# Side-chain swaps in a minibinder against a halobacterial Tat signal sequence

A site that combines β-strands with acidic loops poses a mixed chemical problem. A partner has to cover nonpolar side chains while compensating any backbone groups and charges that it takes out of water. The target presenting this site was a Tat (twin-arginine translocation) pathway signal sequence protein from Halobacteria, possibly a single domain of it.

Target sequence: MPSTTRRSFVATLAAAGFGGIAGCSALGSEDVPAGSLELVNRDTLPHEIAMEITDVGTEYEEDAREVVGDPIVPQPLTERRTTAILQADTTRTYEAIFTEPVWYTVRFTIDGEVVTEPDGKVSFYPGPRNDSSVAGEYLRAGVLENGEKTLVVAGTSNRGPFEQ

Starting 87-residue minibinder: SEERETDEDGDLLIFIKLIKQEGNNLYFRIRVYDGRPLTEEEILLKLSGFLKKYVKKKYGYKRFKYFIVLYPKPDYNLVYVRVKRVN

All structures and binding effects described here were predicted by computation, and none was measured. Each trial applied one or more swaps to the binder and was compared with the best design so far.

## Trial 1: D34A/L70M/N77Y

D34A/L70M/N77Y outperformed the starting design in silico, and all three swaps were kept. On binder strand 4, Met70 retained leucine's backbone hydrogen bonds to target Leu151 and Val153 and its packing against Val152. Binder positions 34 (strand 3) and 77 (strand 5) had no lasting contact before or after. The pose shifted, adding hydrogen bonds from binder Tyr66 and Tyr71 to target Glu148 and Glu117, respectively. No single swap could be credited.

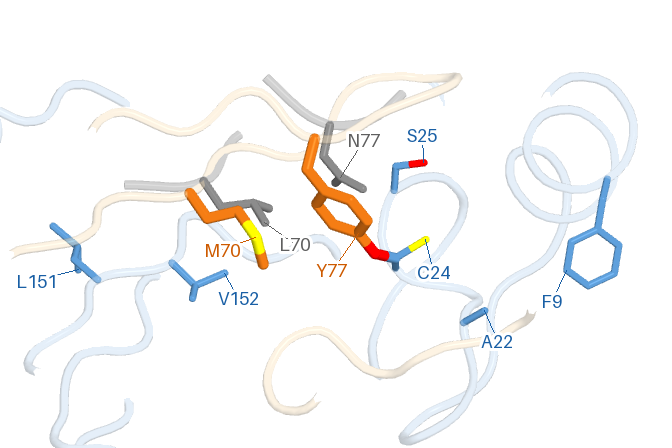
L70M and N77Y near target Phe9, Ala22, Leu151 and Val152, with old side chains gray, new ones orange and target residues blue. These views use one predicted model apiece and draw its polar contacts as dashes; the discussion ignores those that don't recur across predictions.

## Trial 2: M70H

M70H underperformed in silico and was dropped. Histidine kept the same backbone pairing and still lay against target Val152, but the binder moved, separating its Ile68 from target Thr150 and its Lys73 from target Glu62. A rigid, polar ring may suit the valine surface less well than a flexible, nonpolar chain.

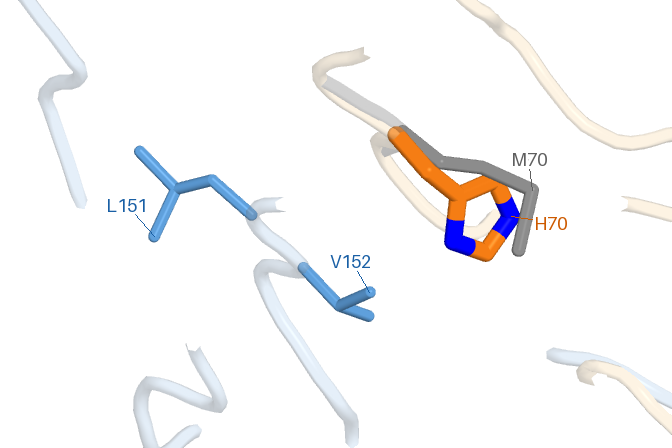
M70H beside target Leu151 and Val152.

## Trial 3: Y66V

Y66V outperformed the best design so far by a wide margin in silico and was carried forward. Either residue at this strand 4 position packed against target Glu148 and made a backbone hydrogen bond to it. With valine, however, the pose adjusted and binder Lys52 gained a salt bridge to the same glutamate. The smaller, strand-favoring side chain plausibly let helix 1 settle more favorably.

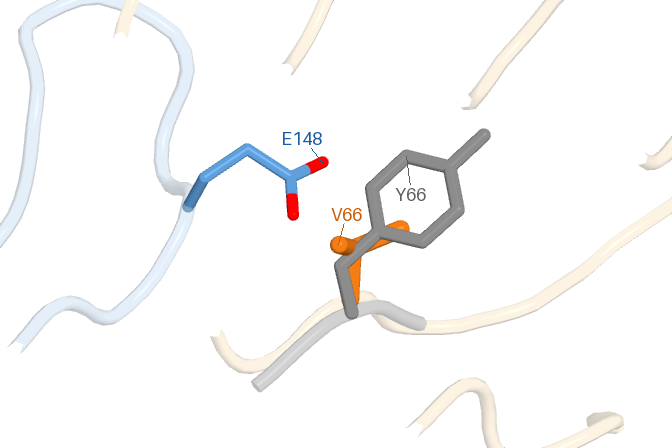
Y66V next to target Glu148.

## Trial 4: E41Q/K52Q/Y71F

The E41Q/K52Q/Y71F variant underperformed in silico and was set aside. On binder helix 1, Gln41 lost the salt bridge to target Arg42 and only grazed Leu144 and Glu145, while binder Gln52 reduced the bridge with target Glu148 to a hydrogen bond. Phe71, on binder strand 4, preserved packing against target Val122 and Val153. The lost charge pairs were the likeliest cause, although neither was isolated here.

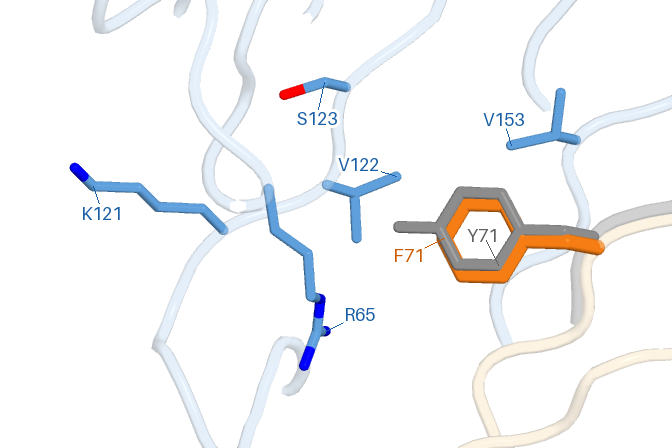
Y71F among target Arg65, Lys121, Val122, Ser123 and Val153.

## Trial 5: S48E/P72Y/P74D

S48E/P72Y/P74D roughly matched the best design so far in silico and was not adopted. Binder Pro72, on strand 4, had rested against target Val153; tyrosine paired with that residue's backbone and reached target Val134 and Gly155. Binder loop residue Asp74 gained hydrogen bonds to target Ser133. On binder helix 1, Glu48 kept serine's hydrogen bond to target Asn146 but brought negative charge close to Glu148, perhaps cancelling those gains.

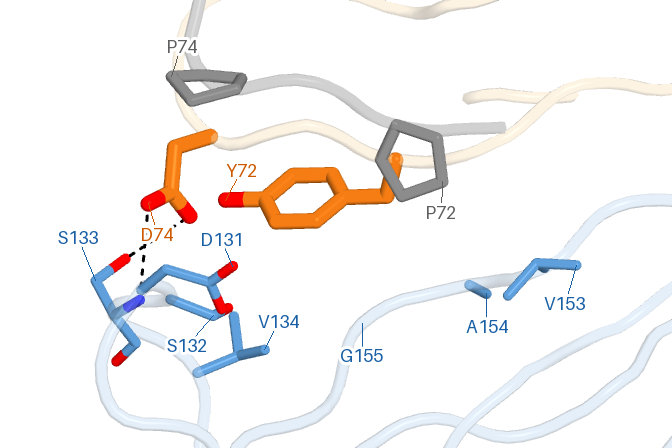
P72Y and P74D with target Ser133, Val134, Val153, Ala154 and Gly155.

## Trial 6: Y33T/M70W/Y80Q

With Y33T/M70W/Y80Q, the binder underperformed heavily in silico, and the swaps were discarded. Binder Tyr80, on strand 5, had packed against target Arg65, which glutamine scarcely reached. On binder strand 3, Thr33 lost a faint contact with target Phe18, whereas binder Trp70 retained methionine's contacts. Either the missing ring at position 80 or the added bulk at 70 could have contributed.

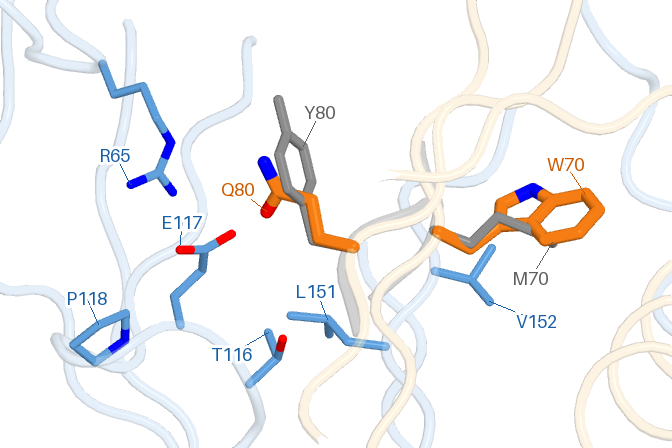
M70W and Y80Q with target Arg65, Glu117, Leu151 and Val152.

## Trial 7: E41K/K84Y

E41K/K84Y underperformed in silico and was not kept. Binder Lys41 found a salt bridge with target Glu145, but placed a positive charge beside target Arg42, the former partner of the glutamate. On binder strand 5, Tyr84 gave up lysine's bridge to target Glu113 and made no stable replacement. The new charge pair apparently did not repay these losses.

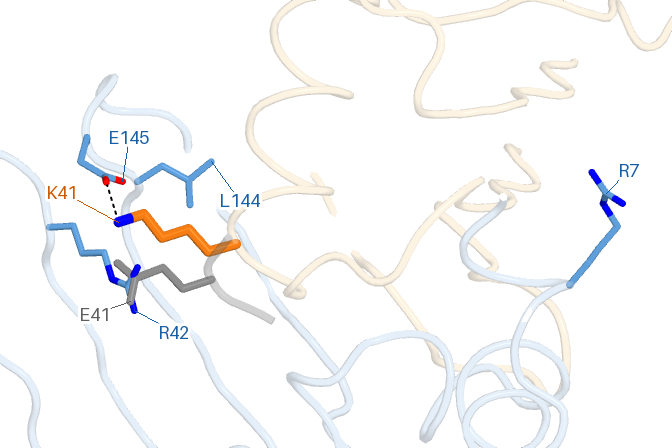
E41K near target Arg7, Arg42, Leu144 and Glu145.

## Trial 8: A34I/V69W/R82K

In silico, A34I/V69W/R82K underperformed, leaving the best design so far unchanged. Binder Val69, on strand 4, had nestled among target Val115, Val122 and Leu151; tryptophan kept Leu151 but exchanged the valines for Thr116. Lys82, on binder strand 5, lost arginine's hydrogen bond to the target Val114 backbone and its packing against Glu117. Binder Ile34 met target Ile21, which seemingly could not offset the disruption.

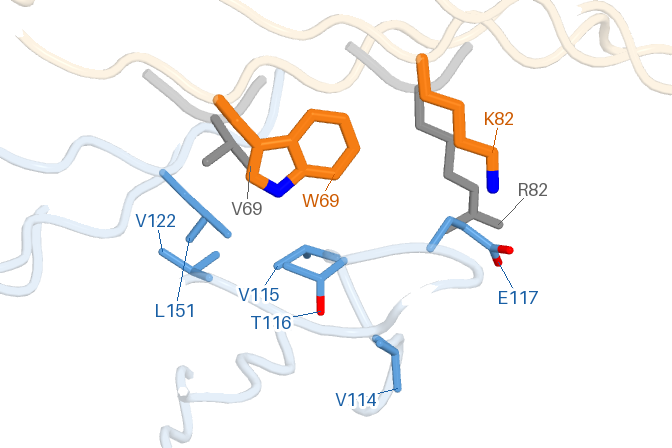
V69W and R82K with target Val114, Val115, Thr116, Glu117, Val122 and Leu151.

## Trial 9: V69R

V69R underperformed severely in silico and was rejected. Arginine left the nonpolar cluster of target Val115, Val122 and Leu151 and lay near the like charge of target Arg65. In the altered pose, binder Glu41 replaced Glu40 as the partner of target Arg140, and binder Tyr80 and Arg82 lost contacts. Lost hydrophobic packing and charge repulsion probably acted together.

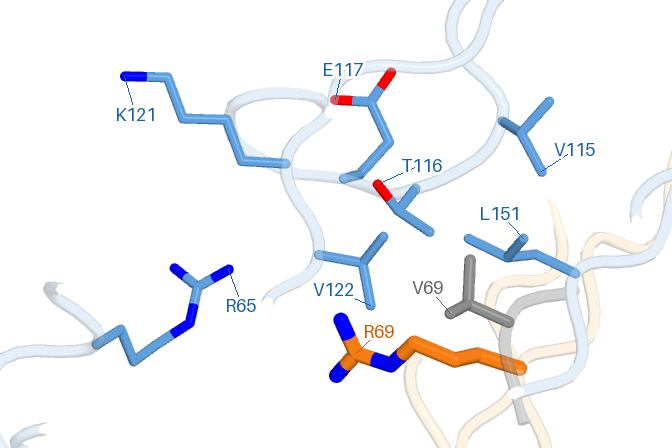
V69R amid target Arg65, Val115, Val122 and Leu151.

## Trial 10: L44F

The single swap L44F underperformed by a large margin in silico and was dropped. Leu44, on binder helix 1, had sat against target Leu144 and Thr150. With phenylalanine, the binder could not be placed reliably, so there were no new contacts to interpret. The space may be too tight for an aromatic ring.

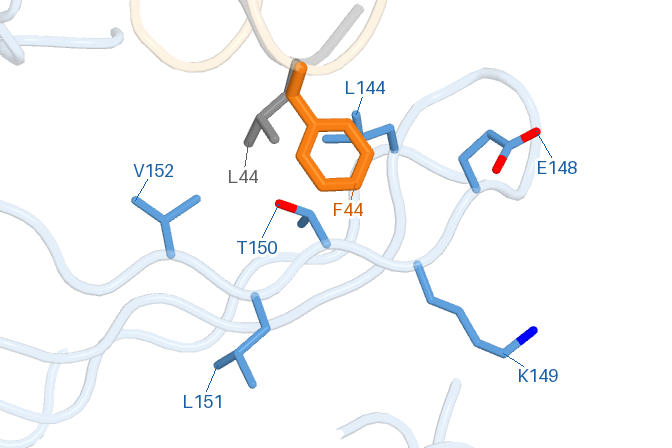
L44F with target Leu144, Glu148, Thr150 and Val152.

## Trial 11: A34I/K73Y/D75S

A34I/K73Y/D75S performed about level with the best design so far in silico and was not retained. Binder Ile34 replaced alanine's glancing contacts with backbone pairing to target Gly19 and packing against Ala22. Tyr73, on binder strand 4, traded a salt bridge with target Glu62 for a hydrogen bond and packing. Binder loop position 75 only brushed target Leu13 either way. Gains and losses may have balanced.

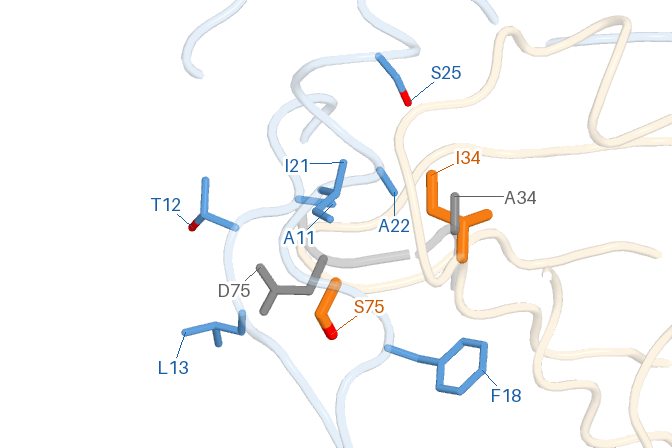
A34I and D75S near target Leu13, Phe18, Ile21 and Ala22.

## Trial 12: L12P

L12P made little difference in silico and was not carried forward. Neither residue at this strand 2 position engaged the target consistently. The pose shifted, moving binder Pro72 from target Val153 to Val152. Proline often disrupts strands, and the contacts did not explain why it was tolerated here.

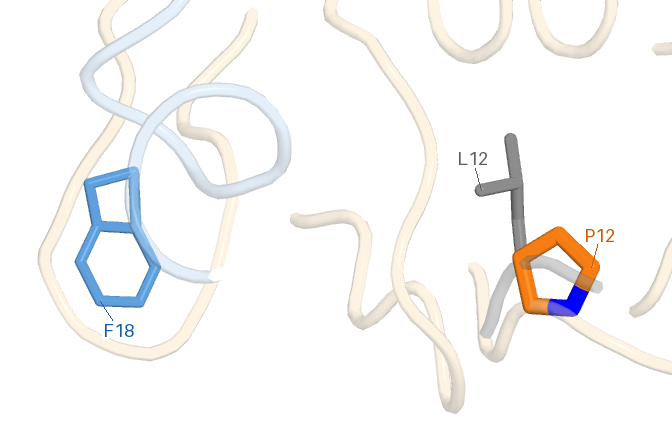
L12P with target Phe18.

## Trial 13: L44W/Y80N

L44W/Y80N underperformed sharply in silico and was discarded. The swaps removed the binder leucine that met target Leu144 and Thr150 and the tyrosine that met target Arg65, and no dependable arrangement of the complex emerged. The result resembled L44F and was consistent with crowding at position 44, although Y80N may have contributed.

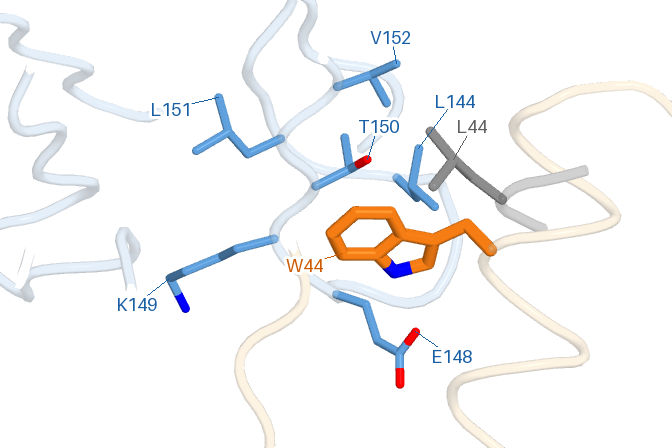
L44W with target Leu144, Glu148, Thr150 and Val152.

## Trial 14: G49R/F64S

G49R/F64S outperformed in silico and became the best design so far. Neither position had previously held a persistent contact. Arg49, on binder helix 1, now formed a salt bridge with target Glu145, while Ser64, on binder strand 4, skimmed target Glu148. The shifted pose also brought binder Ser48 against Glu148 and paired binder Val66 with the backbone of target Lys149. A cation facing the acidic loop offered a plausible explanation, but the swaps were not tested apart.

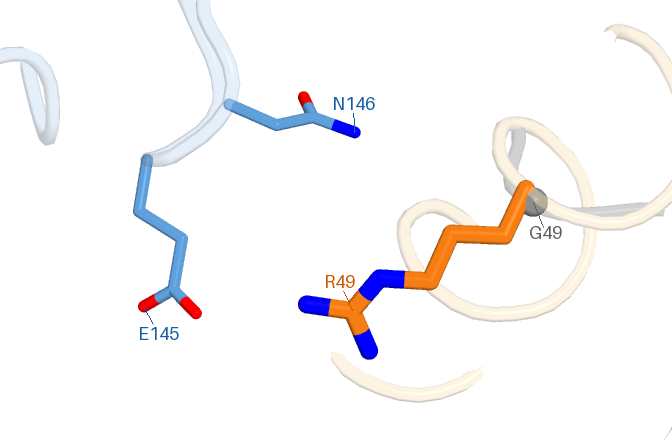
G49R beside target Glu145 and Asn146.

## Trial 15: V66E/Y80Q

The pair V66E/Y80Q greatly underperformed in silico and was rejected. Binder Glu66 kept the backbone hydrogen bond to target Glu148, but set a like charge beside it and lost valine's packing there and its pairing with target Lys149. Binder Gln80 hydrogen-bonded to target Arg65 in place of tyrosine's packing against Arg65 and Glu117. Both repulsion and reduced packing could have mattered.

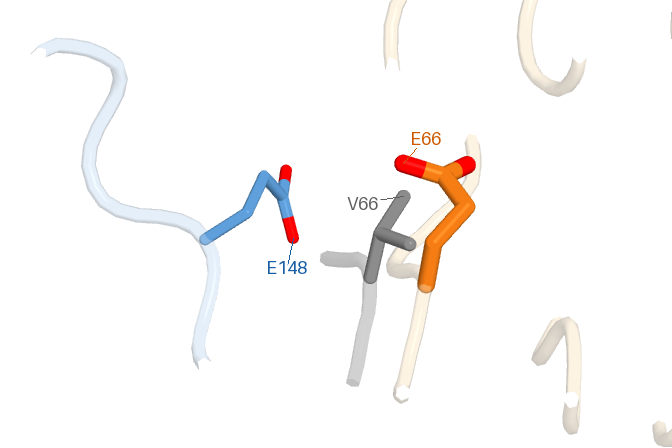
V66E next to target Glu148.

## Trial 16: K52N

K52N underperformed in silico, so lysine stayed. The shorter, neutral asparagine made a hydrogen bond to target Glu148 where there had been a salt bridge. As the pose moved, binder Ser48 lost its packing against Glu148 and binder Arg49 its bridge to target Glu145. Together with trial 4, this suggested that a long cation at position 52 helped hold the helix against the acidic loop.

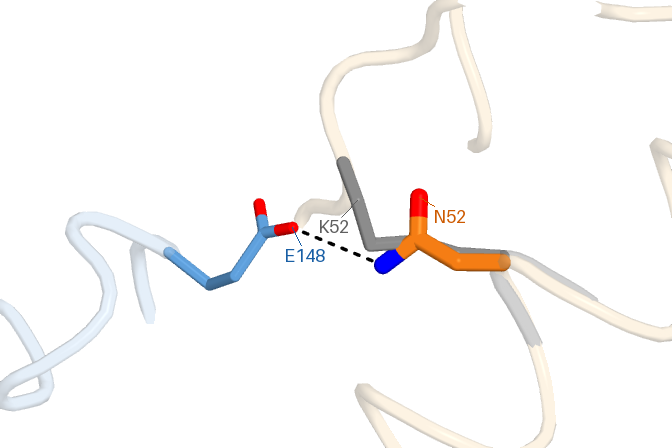
K52N beside target Glu148, with the old binder laid onto the new pose.

## Trial 17: T39S/M70H/Y80R

T39S/M70H/Y80R underperformed in silico and was not adopted. Binder loop position 39 remained without stable contact, and binder His70 kept methionine's partners. Binder Arg80 left target Arg65, forming a salt bridge with target Glu117 and taking over binder Arg82's hydrogen bond to the target Val114 backbone. Binder Arg82 replaced Lys84 at target Glu113, and binder Glu40 lost target Arg140. Because M70H had already underperformed alone, the effect of Y80R remained uncertain.

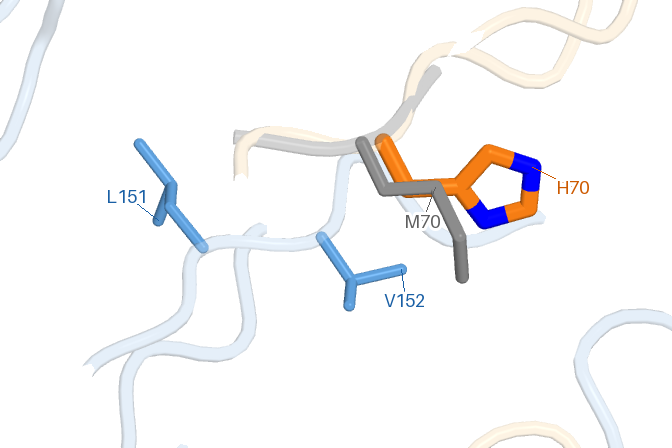
M70H with target Leu151 and Val152.

## The final design

The best design overall came from trial 14 and carried D34A/G49R/F64S/Y66V/L70M/N77Y. It far outperformed the starting design in silico, and its interface was predicted with confidence.

Final sequence: SEERETDEDGDLLIFIKLIKQEGNNLYFRIRVYAGRPLTEEEILLKLSRFLKKYVKKKYGYKRSKVFIVMYPKPDYYLVYVRVKRVN

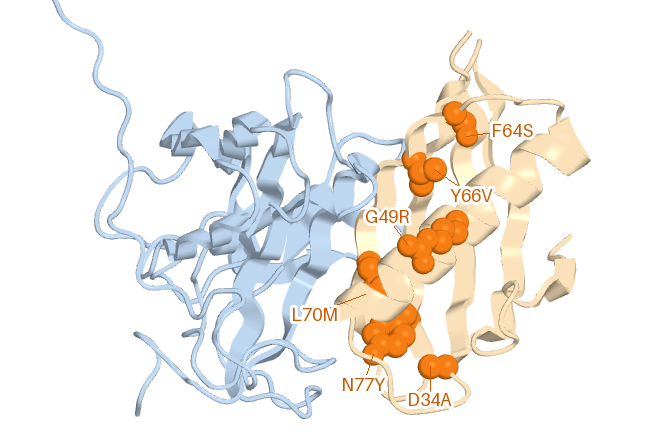
The whole final complex, with the target pale blue, the binder pale orange and side chains that differ from the start as orange spheres.

## What this target wants from a binder

The predictions favored a binder strand whose positions 66, 68 and 70 paired with the backbone of target Lys149, Leu151 and Val153. Compact valine was preferred to tyrosine at binder position 66, and valine also suited the nonpolar surroundings of position 69. Methionine was preferred to histidine at 70. Beside this strand, binder Leu44 supplied a medium-sized aliphatic contact with target Leu144 and Thr150.

Around that core, the predictions favored complementary charges: binder Glu40 and Glu41 opposite target Arg140 and Arg42, binder Arg49 and Lys52 opposite target Glu145 and Glu148, and binder Lys65 and Lys84 near target Glu113. Of these, only Lys52 was tested alone. Binder Tyr80, lying against target Arg65 and Glu117, also appeared worth keeping, since every variant that replaced it underperformed, though always with other swaps present.

The computed results argued against aromatic bulk at binder position 44, arginine at 69, histidine at 70 and a neutral residue at 52. With less certainty, because the swaps came in groups, they also disfavored tryptophan at 69 or 70, loss of the acid at 41, and an acid at 66 beside target Glu148.